# Fitting a nanobody to a halobacterial VOC family protein

How does a binder grip a surface where hydrophobic side chains sit among charges and a serine-rich loop? It must cover the greasy parts without stranding polar groups away from water. That is the problem this site on a VOC family protein from Halobacteria poses for our nanobody.

Target sequence: MDVLHAALWVDDVEAMDEFYTEGLGLEFSREFEGSDGVRNYFLTGESDTEIQFKHDEGVDRESGPSSGFDHVAIAVEDVEDRVDRLVDAFGSEVVRGPDLLADKGIEIAFVTDPEGYVVELIERLEE

Starting nanobody: QVQLQESGGGLVQAGGSLRLSCAASGSVSGINVMTWYRQAPGKQREWVATMVGKSFKLYASSVEGRFTLSRDNAKNTVYLQMNSLKPEDTAVYYCNLRQRGVEYWGQGTQVTVSS

Backbone model:
Amino acid sequence: MDVLHAALWVDDVEAMDEFYTEGLGLEFSREFEGSDGVRNYFLTGESDTEIQFKHDEGVDRESGPSSGFDHVAIAVEDVEDRVDRLVDAFGSEVVRGPDLLADKGIEIAFVTDPEGYVVELIERLEE
Amino acid sequence: QVQLQESGGGLVQAGGSLRLSCAASGSVSGINVMTWYRQAPGKQREWVATMVGKSFKLYASSVEGRFTLSRDNAKNTVYLQMNSLKPEDTAVYYCNLRQRGVEYWGQGTQVTVSS
């Protein structure tokens, strides 16, 4: 069993692409337009799991946090530097941290992406 | 510009409850992050809880299960319901808003929990 992807509605695919690729180091995977006219745009990291952006031209959807979907977590190498760069280059708001959780061997932060979704950044400390 | 006003602080016995309010006036729109901090005498300011949008909520481990965030969209107000209060919750509680790269602070409200 494996997770293949998670999908988010977005209003601005290009802004979300830049944040996750240039800001977080994900890569373009694939895209297509569905028979319903919805644009489907996929990014992947180092695993086979994808994050999918769905865009429906001219439809105003409520993007950002919902009662059902809380956040996504992405592994990063230097969470403190990464947060600074995301704030400076993409206007991310800091939701929490950076915080060192030494007893768990991680450093974490929570930030907003361009659509207002919350992203958790996790750095595994050296082992 | 945005102005934040905290209210609802006071004196309460251990085990009691208080509800803090953070009312925002002015232009609050788009992506915004509302955070509660607290500062006890002689200690550094401590993160308590954060709310993003209508539903994202995150709590410090010291308050999780006892404190609950909510909001009234019509009044542009975020609430912090504080239950099962302990003397170590005694502090000045500050409301913080981040939007469009700008940070706003309220003046704080005192919470005192007696044993």

Numbering is sequential along each chain, following no antibody scheme. All structures and binding outcomes are computed rather than measured. Each step modifies the parent sequence, meaning the best design so far.

## 1. K54N and R98I

Is the K54N, R98I variant going to bind worse? Yes, far worse, by prediction. Lys54 in CDR2 starts with a salt bridge to target Glu62, while Arg98 in CDR3 grazes target Glu93 and Val94. The variant cannot be placed reliably. Removing positive charges beside acidic residues is a plausible cause.

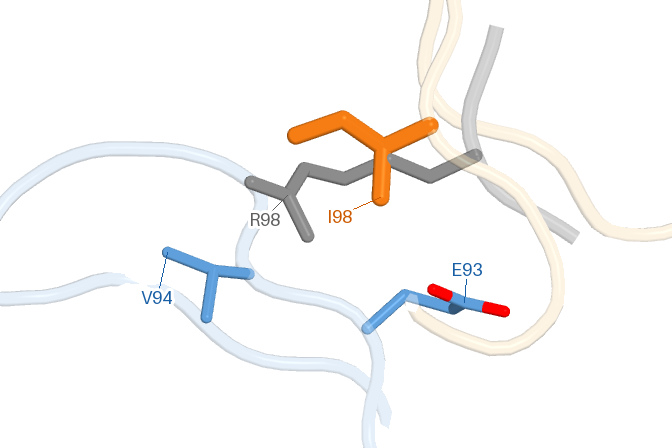
R98I near target Glu93 and Val94, with the old side chain gray, the new orange and target residues blue. In every panel, a dashed line is a polar contact in that particular model; the discussion ignores those that don't recur across predictions.

## 2. S55K and F56I

Does S55K with F56I improve binding? No, predicted binding falls sharply. In CDR2, Ser55 hydrogen-bonds to the target's loop backbone, and Phe56 nestles among target Pro65, Asp70, Val95, Phe110 and Val118. No convincing complex emerges, perhaps because isoleucine cannot fill the ring's space.

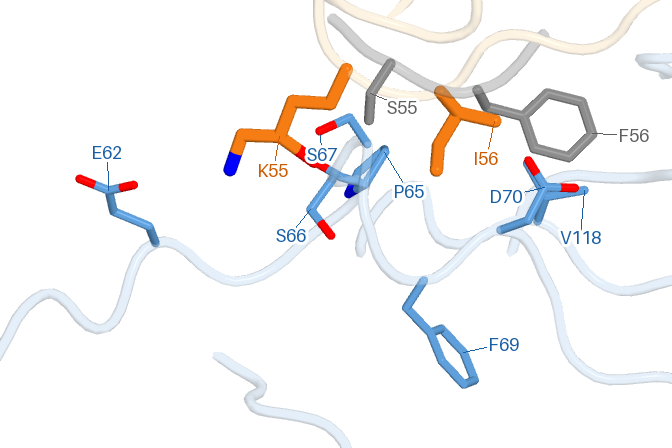
S55K and F56I near target Pro65, Ser66, Ser67 and Asp70.

## 3. F56I and L58F

Does F56I with L58F strengthen, weaken or preserve binding? It greatly weakens it, by this estimate. Leu58 in CDR2 ordinarily rests against target Arg96 and Phe110. Again the placement is uncertain, and suspicion falls on the repeated F56I, though neither step isolates it.

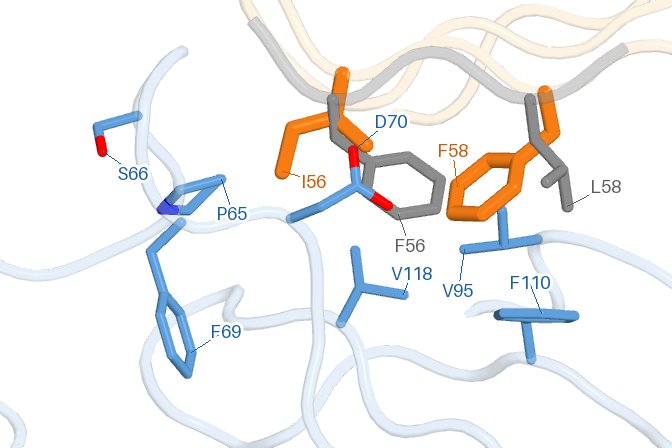
F56I and L58F near target Val95, Phe110 and Val118.

## 4. S55Y

Should we consider S55Y a downgrade? No, it is a predicted upgrade and joins the parent sequence. Tyrosine gives up serine's hydrogen bonds to the backbone of target Pro65, Ser66 and Ser67, yet still lies against both serines. Its broad ring may cover the loop better, but the contacts alone do not explain the gain.

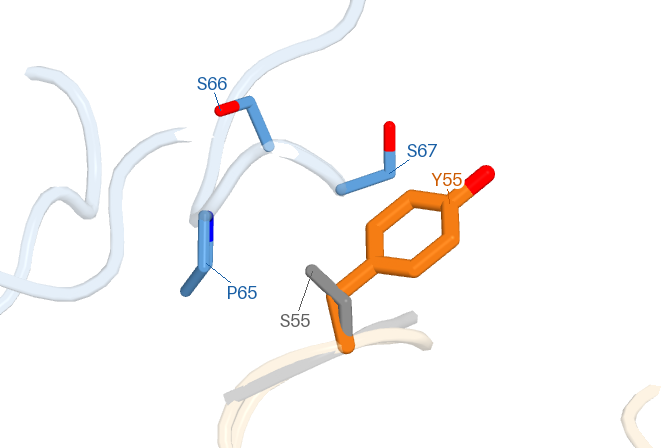
S55Y beside target Pro65, Ser66 and Ser67.

## 5. V52F and F56H

What do V52F and F56H do to binding? It becomes much weaker in the model. Val52 in CDR2 shares target Pro65, Val95 and Val118 with binder Phe56. The variant finds no dependable fit, possibly because one replacement crowds this hydrophobic patch while the other adds polarity.

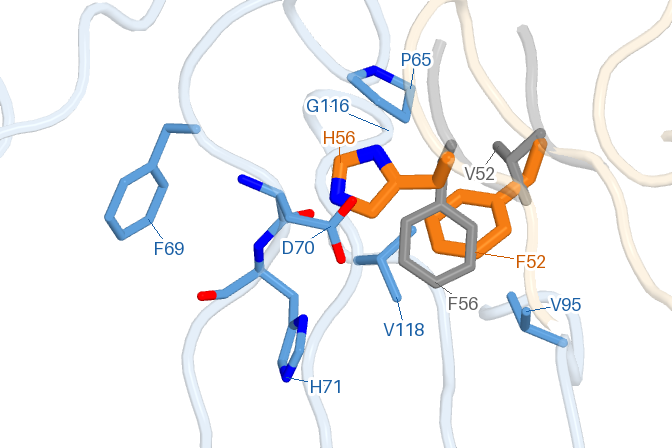
V52F and F56H laid onto the earlier pose, near target Pro65, Val95 and Val118.

## 6. T50V and R98N

Will T50V with R98N bind worse? Yes, predicted binding drops. Valine keeps CDR2 position 50 against target Val95 but lacks threonine's hydroxyl for bonding to that residue's backbone. Asn98 only brushes target Glu93, where arginine packs, and binder Ile31 leaves target Thr112. Either replacement could be responsible.

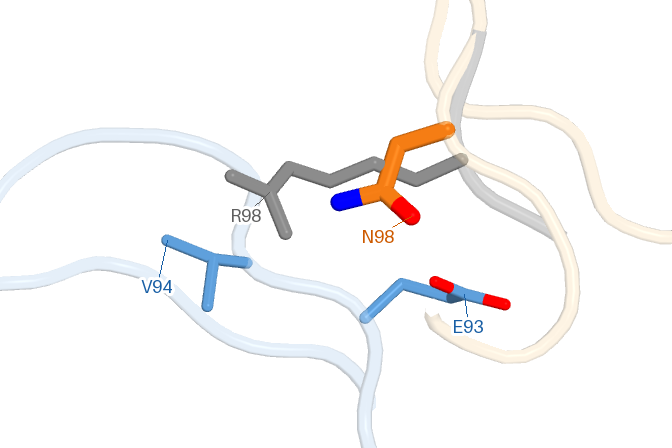
R98N beside target Glu93 and Val94.

## 7. R98S and G101W

Do R98S and G101W help? No, modelled binding is worse. Ser98 gains a hydrogen bond to target Glu93, but CDR3 position 101 trades its backbone bond to that glutamate for contact with target Gly91. Binder Ile31 again leaves target Thr112, suggesting that CDR3 changes can shift contacts elsewhere.

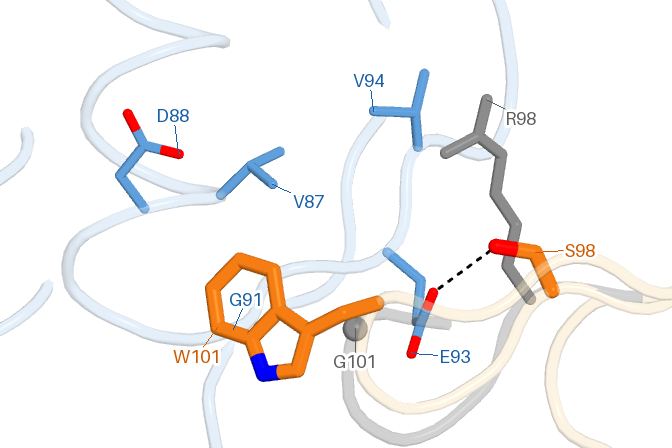
R98S and G101W near target Gly91, Glu93 and Val94.

## 8. V52L

What is your estimate for V52L: stronger, weaker or unchanged? Far weaker, the calculation says. Valine fits against target Pro65, Val95 and Val118, whereas leucine yields no trustworthy arrangement. Leucine is also hydrophobic, so its extra length and different branching are the likely trouble.

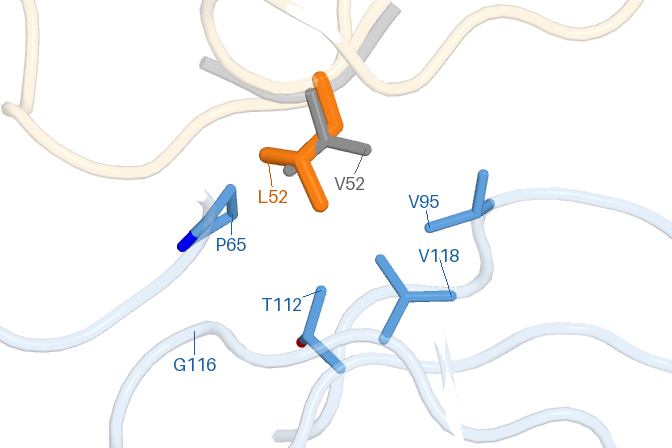
V52L among target Pro65, Val95 and Val118.

## 9. I31Y and Q99H

Is I31Y with Q99H a downgrade? No, it is a computed upgrade, and both replacements carry forward. In CDR1, Tyr31 keeps isoleucine's contacts with target Thr112 and Gly116, reaches target Ser63 and Gly64, and hydrogen-bonds to Thr112. A hydroxyl-bearing ring seems suited to this polar edge, although binder Val33 loses target Val95. His99 in CDR3, like glutamine, only skims target Glu93.

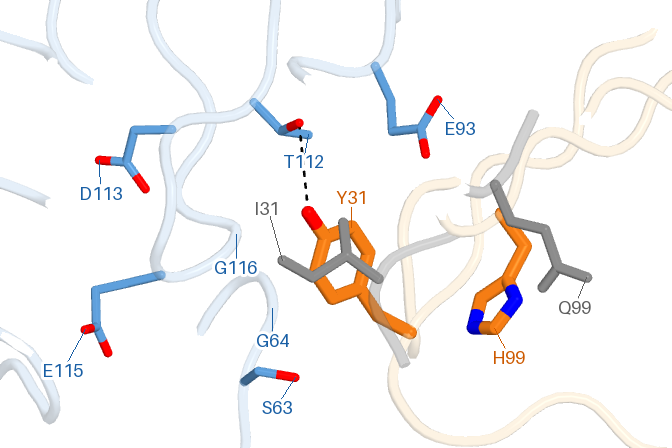
I31Y and Q99H with target Ser63, Gly64, Glu93 and Thr112.

## 10. T50F and L58W

What follows from T50F and L58W? Expected binding becomes far weaker, with no credible docked structure. Phenylalanine cannot supply threonine's hydrogen bond to target Val95, and tryptophan may overfill leucine's place against target Arg96 and Phe110.

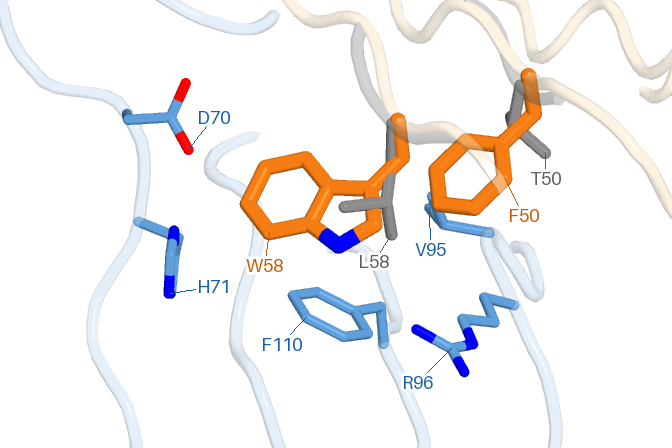
T50F and L58W laid onto the earlier pose, near target Val95, Arg96 and Phe110.

## 11. K54N and Y55S

Is K54N with Y55S going to bind worse? Yes, far worse, by prediction. Asn54 loses the salt bridge to target Glu62, while Ser55 regains a hydrogen bond to target Ser66's backbone. Binder Tyr31 loses target Ser63 and Gly64, and binder Phe56 loses target Pro65, suggesting a looser hold along the whole loop.

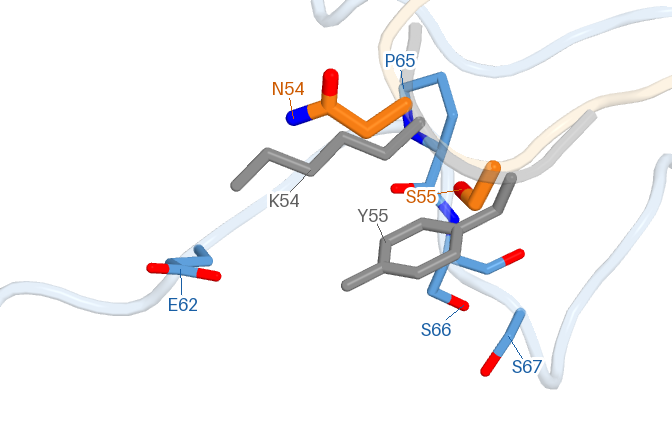
K54N and Y55S near target Glu62, Pro65, Ser66 and Ser67.

## 12. R98Y and H99N

Does R98Y with H99N bind better? No, computed binding is much worse, and the nanobody's position becomes uncertain. Both outgoing residues merely graze the target around Glu93, so their contacts explain little. Arginine may contribute charge attraction or support CDR3's shape.

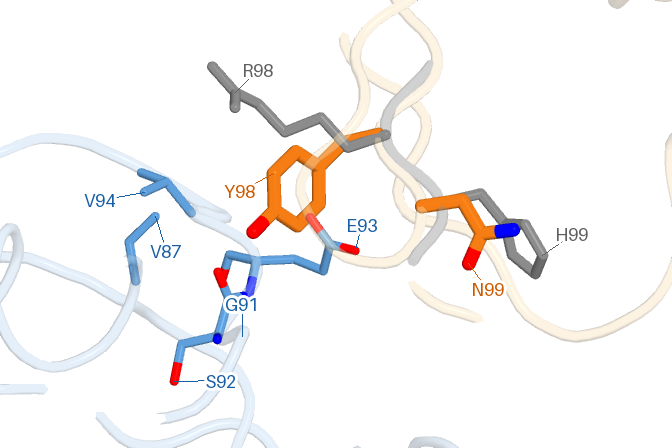
R98Y and H99N laid onto the earlier pose, near target Glu93 and Val94.

## 13. Y31I

Would Y31I strengthen, weaken or preserve binding? It weakens it, by this estimate. Isoleucine retains target Gly116 but loses Ser63, Gly64 and Thr112, and packing regained by binder Val33 and Arg98 does not compensate. Because binder His99 stays, this reversal isolates a benefit from tyrosine.

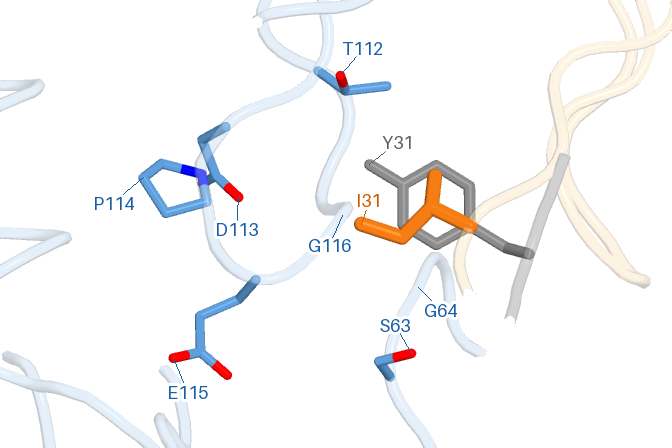
Y31I near target Ser63, Gly64, Thr112 and Gly116.

## 14. K54R and G101P

Should K54R with G101P count as a downgrade? Yes, a predicted one. Arg54 preserves the salt bridge to target Glu62, but Pro101 loses glycine's backbone bond to target Glu93. Despite new contacts elsewhere, proline's rigidity and missing amide hydrogen may be costly, though arginine could also contribute.

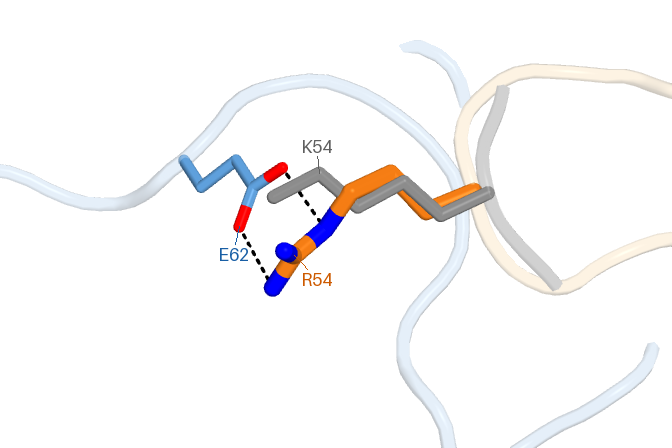
K54R beside target Glu62.

## 15. F56Y

What consequence does F56Y have? Modelled binding becomes far weaker, and no reliable complex forms. Only a hydroxyl is added, so phenylalanine's space among target Pro65, Asp70, Val95, Phe110 and Val118 probably lacks either room or a suitable partner for it.

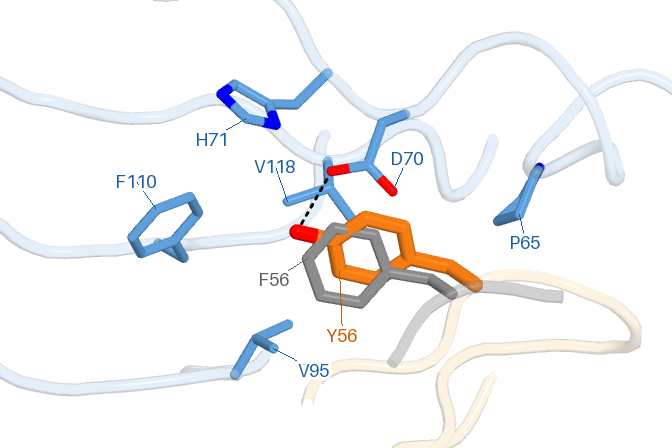
F56Y among target Pro65, Asp70, Val95, Phe110 and Val118.

## 16. G30A and T50V

Will G30A with T50V bind worse? Yes, according to the calculation. Ala30 in CDR1 loses glycine's faint contact with target Ser63, Val50 again forfeits the bond to target Val95's backbone, and binder Tyr31 parts from target Thr112. The missing hydroxyl is a recurring suspect, but alanine may also reshape CDR1.

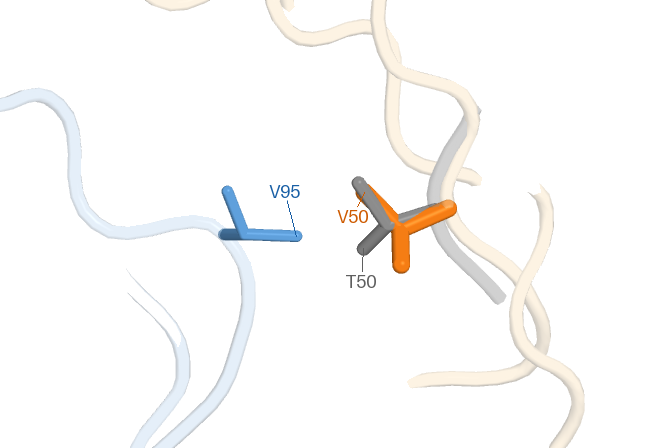
T50V beside target Val95.

## What this target wants

The best design carries I31Y, S55Y and Q99H. It is predicted to bind far better than the start, with moderate confidence in its interface.

Final sequence: QVQLQESGGGLVQAGGSLRLSCAASGSVSGYNVMTWYRQAPGKQREWVATMVGKYFKLYASSVEGRFTLSRDNAKNTVYLQMNSLKPEDTAVYYCNLRHRGVEYWGQGTQVTVSS

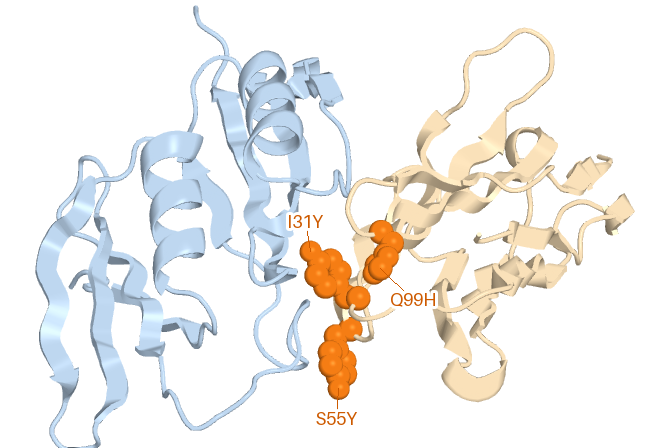
The final complex, with target pale blue, binder pale orange and side chains that differ from the start as orange spheres.

The predictions favor a closely fitted hydrophobic center, with binder Val52 and Phe56 against target Pro65, Val95 and Val118. Even leucine at 52 or tyrosine at 56 is best avoided. Alongside, binder Leu58 and framework Trp47 lie against target Arg96. At the polar edge, the predictions favor tyrosine at binder positions 31 and 55, while His99 has no demonstrated benefit of its own.

They also favor keeping the binder's polar anchors: Thr50's hydroxyl for target Val95's backbone, a positive charge at 54 for target Glu62, and Gly101's backbone for target Glu93, with binder Arg98 nearby. Replacing these, or putting bulky rings at 58, accompanies weaker predicted binding, although that evidence comes only from paired replacements.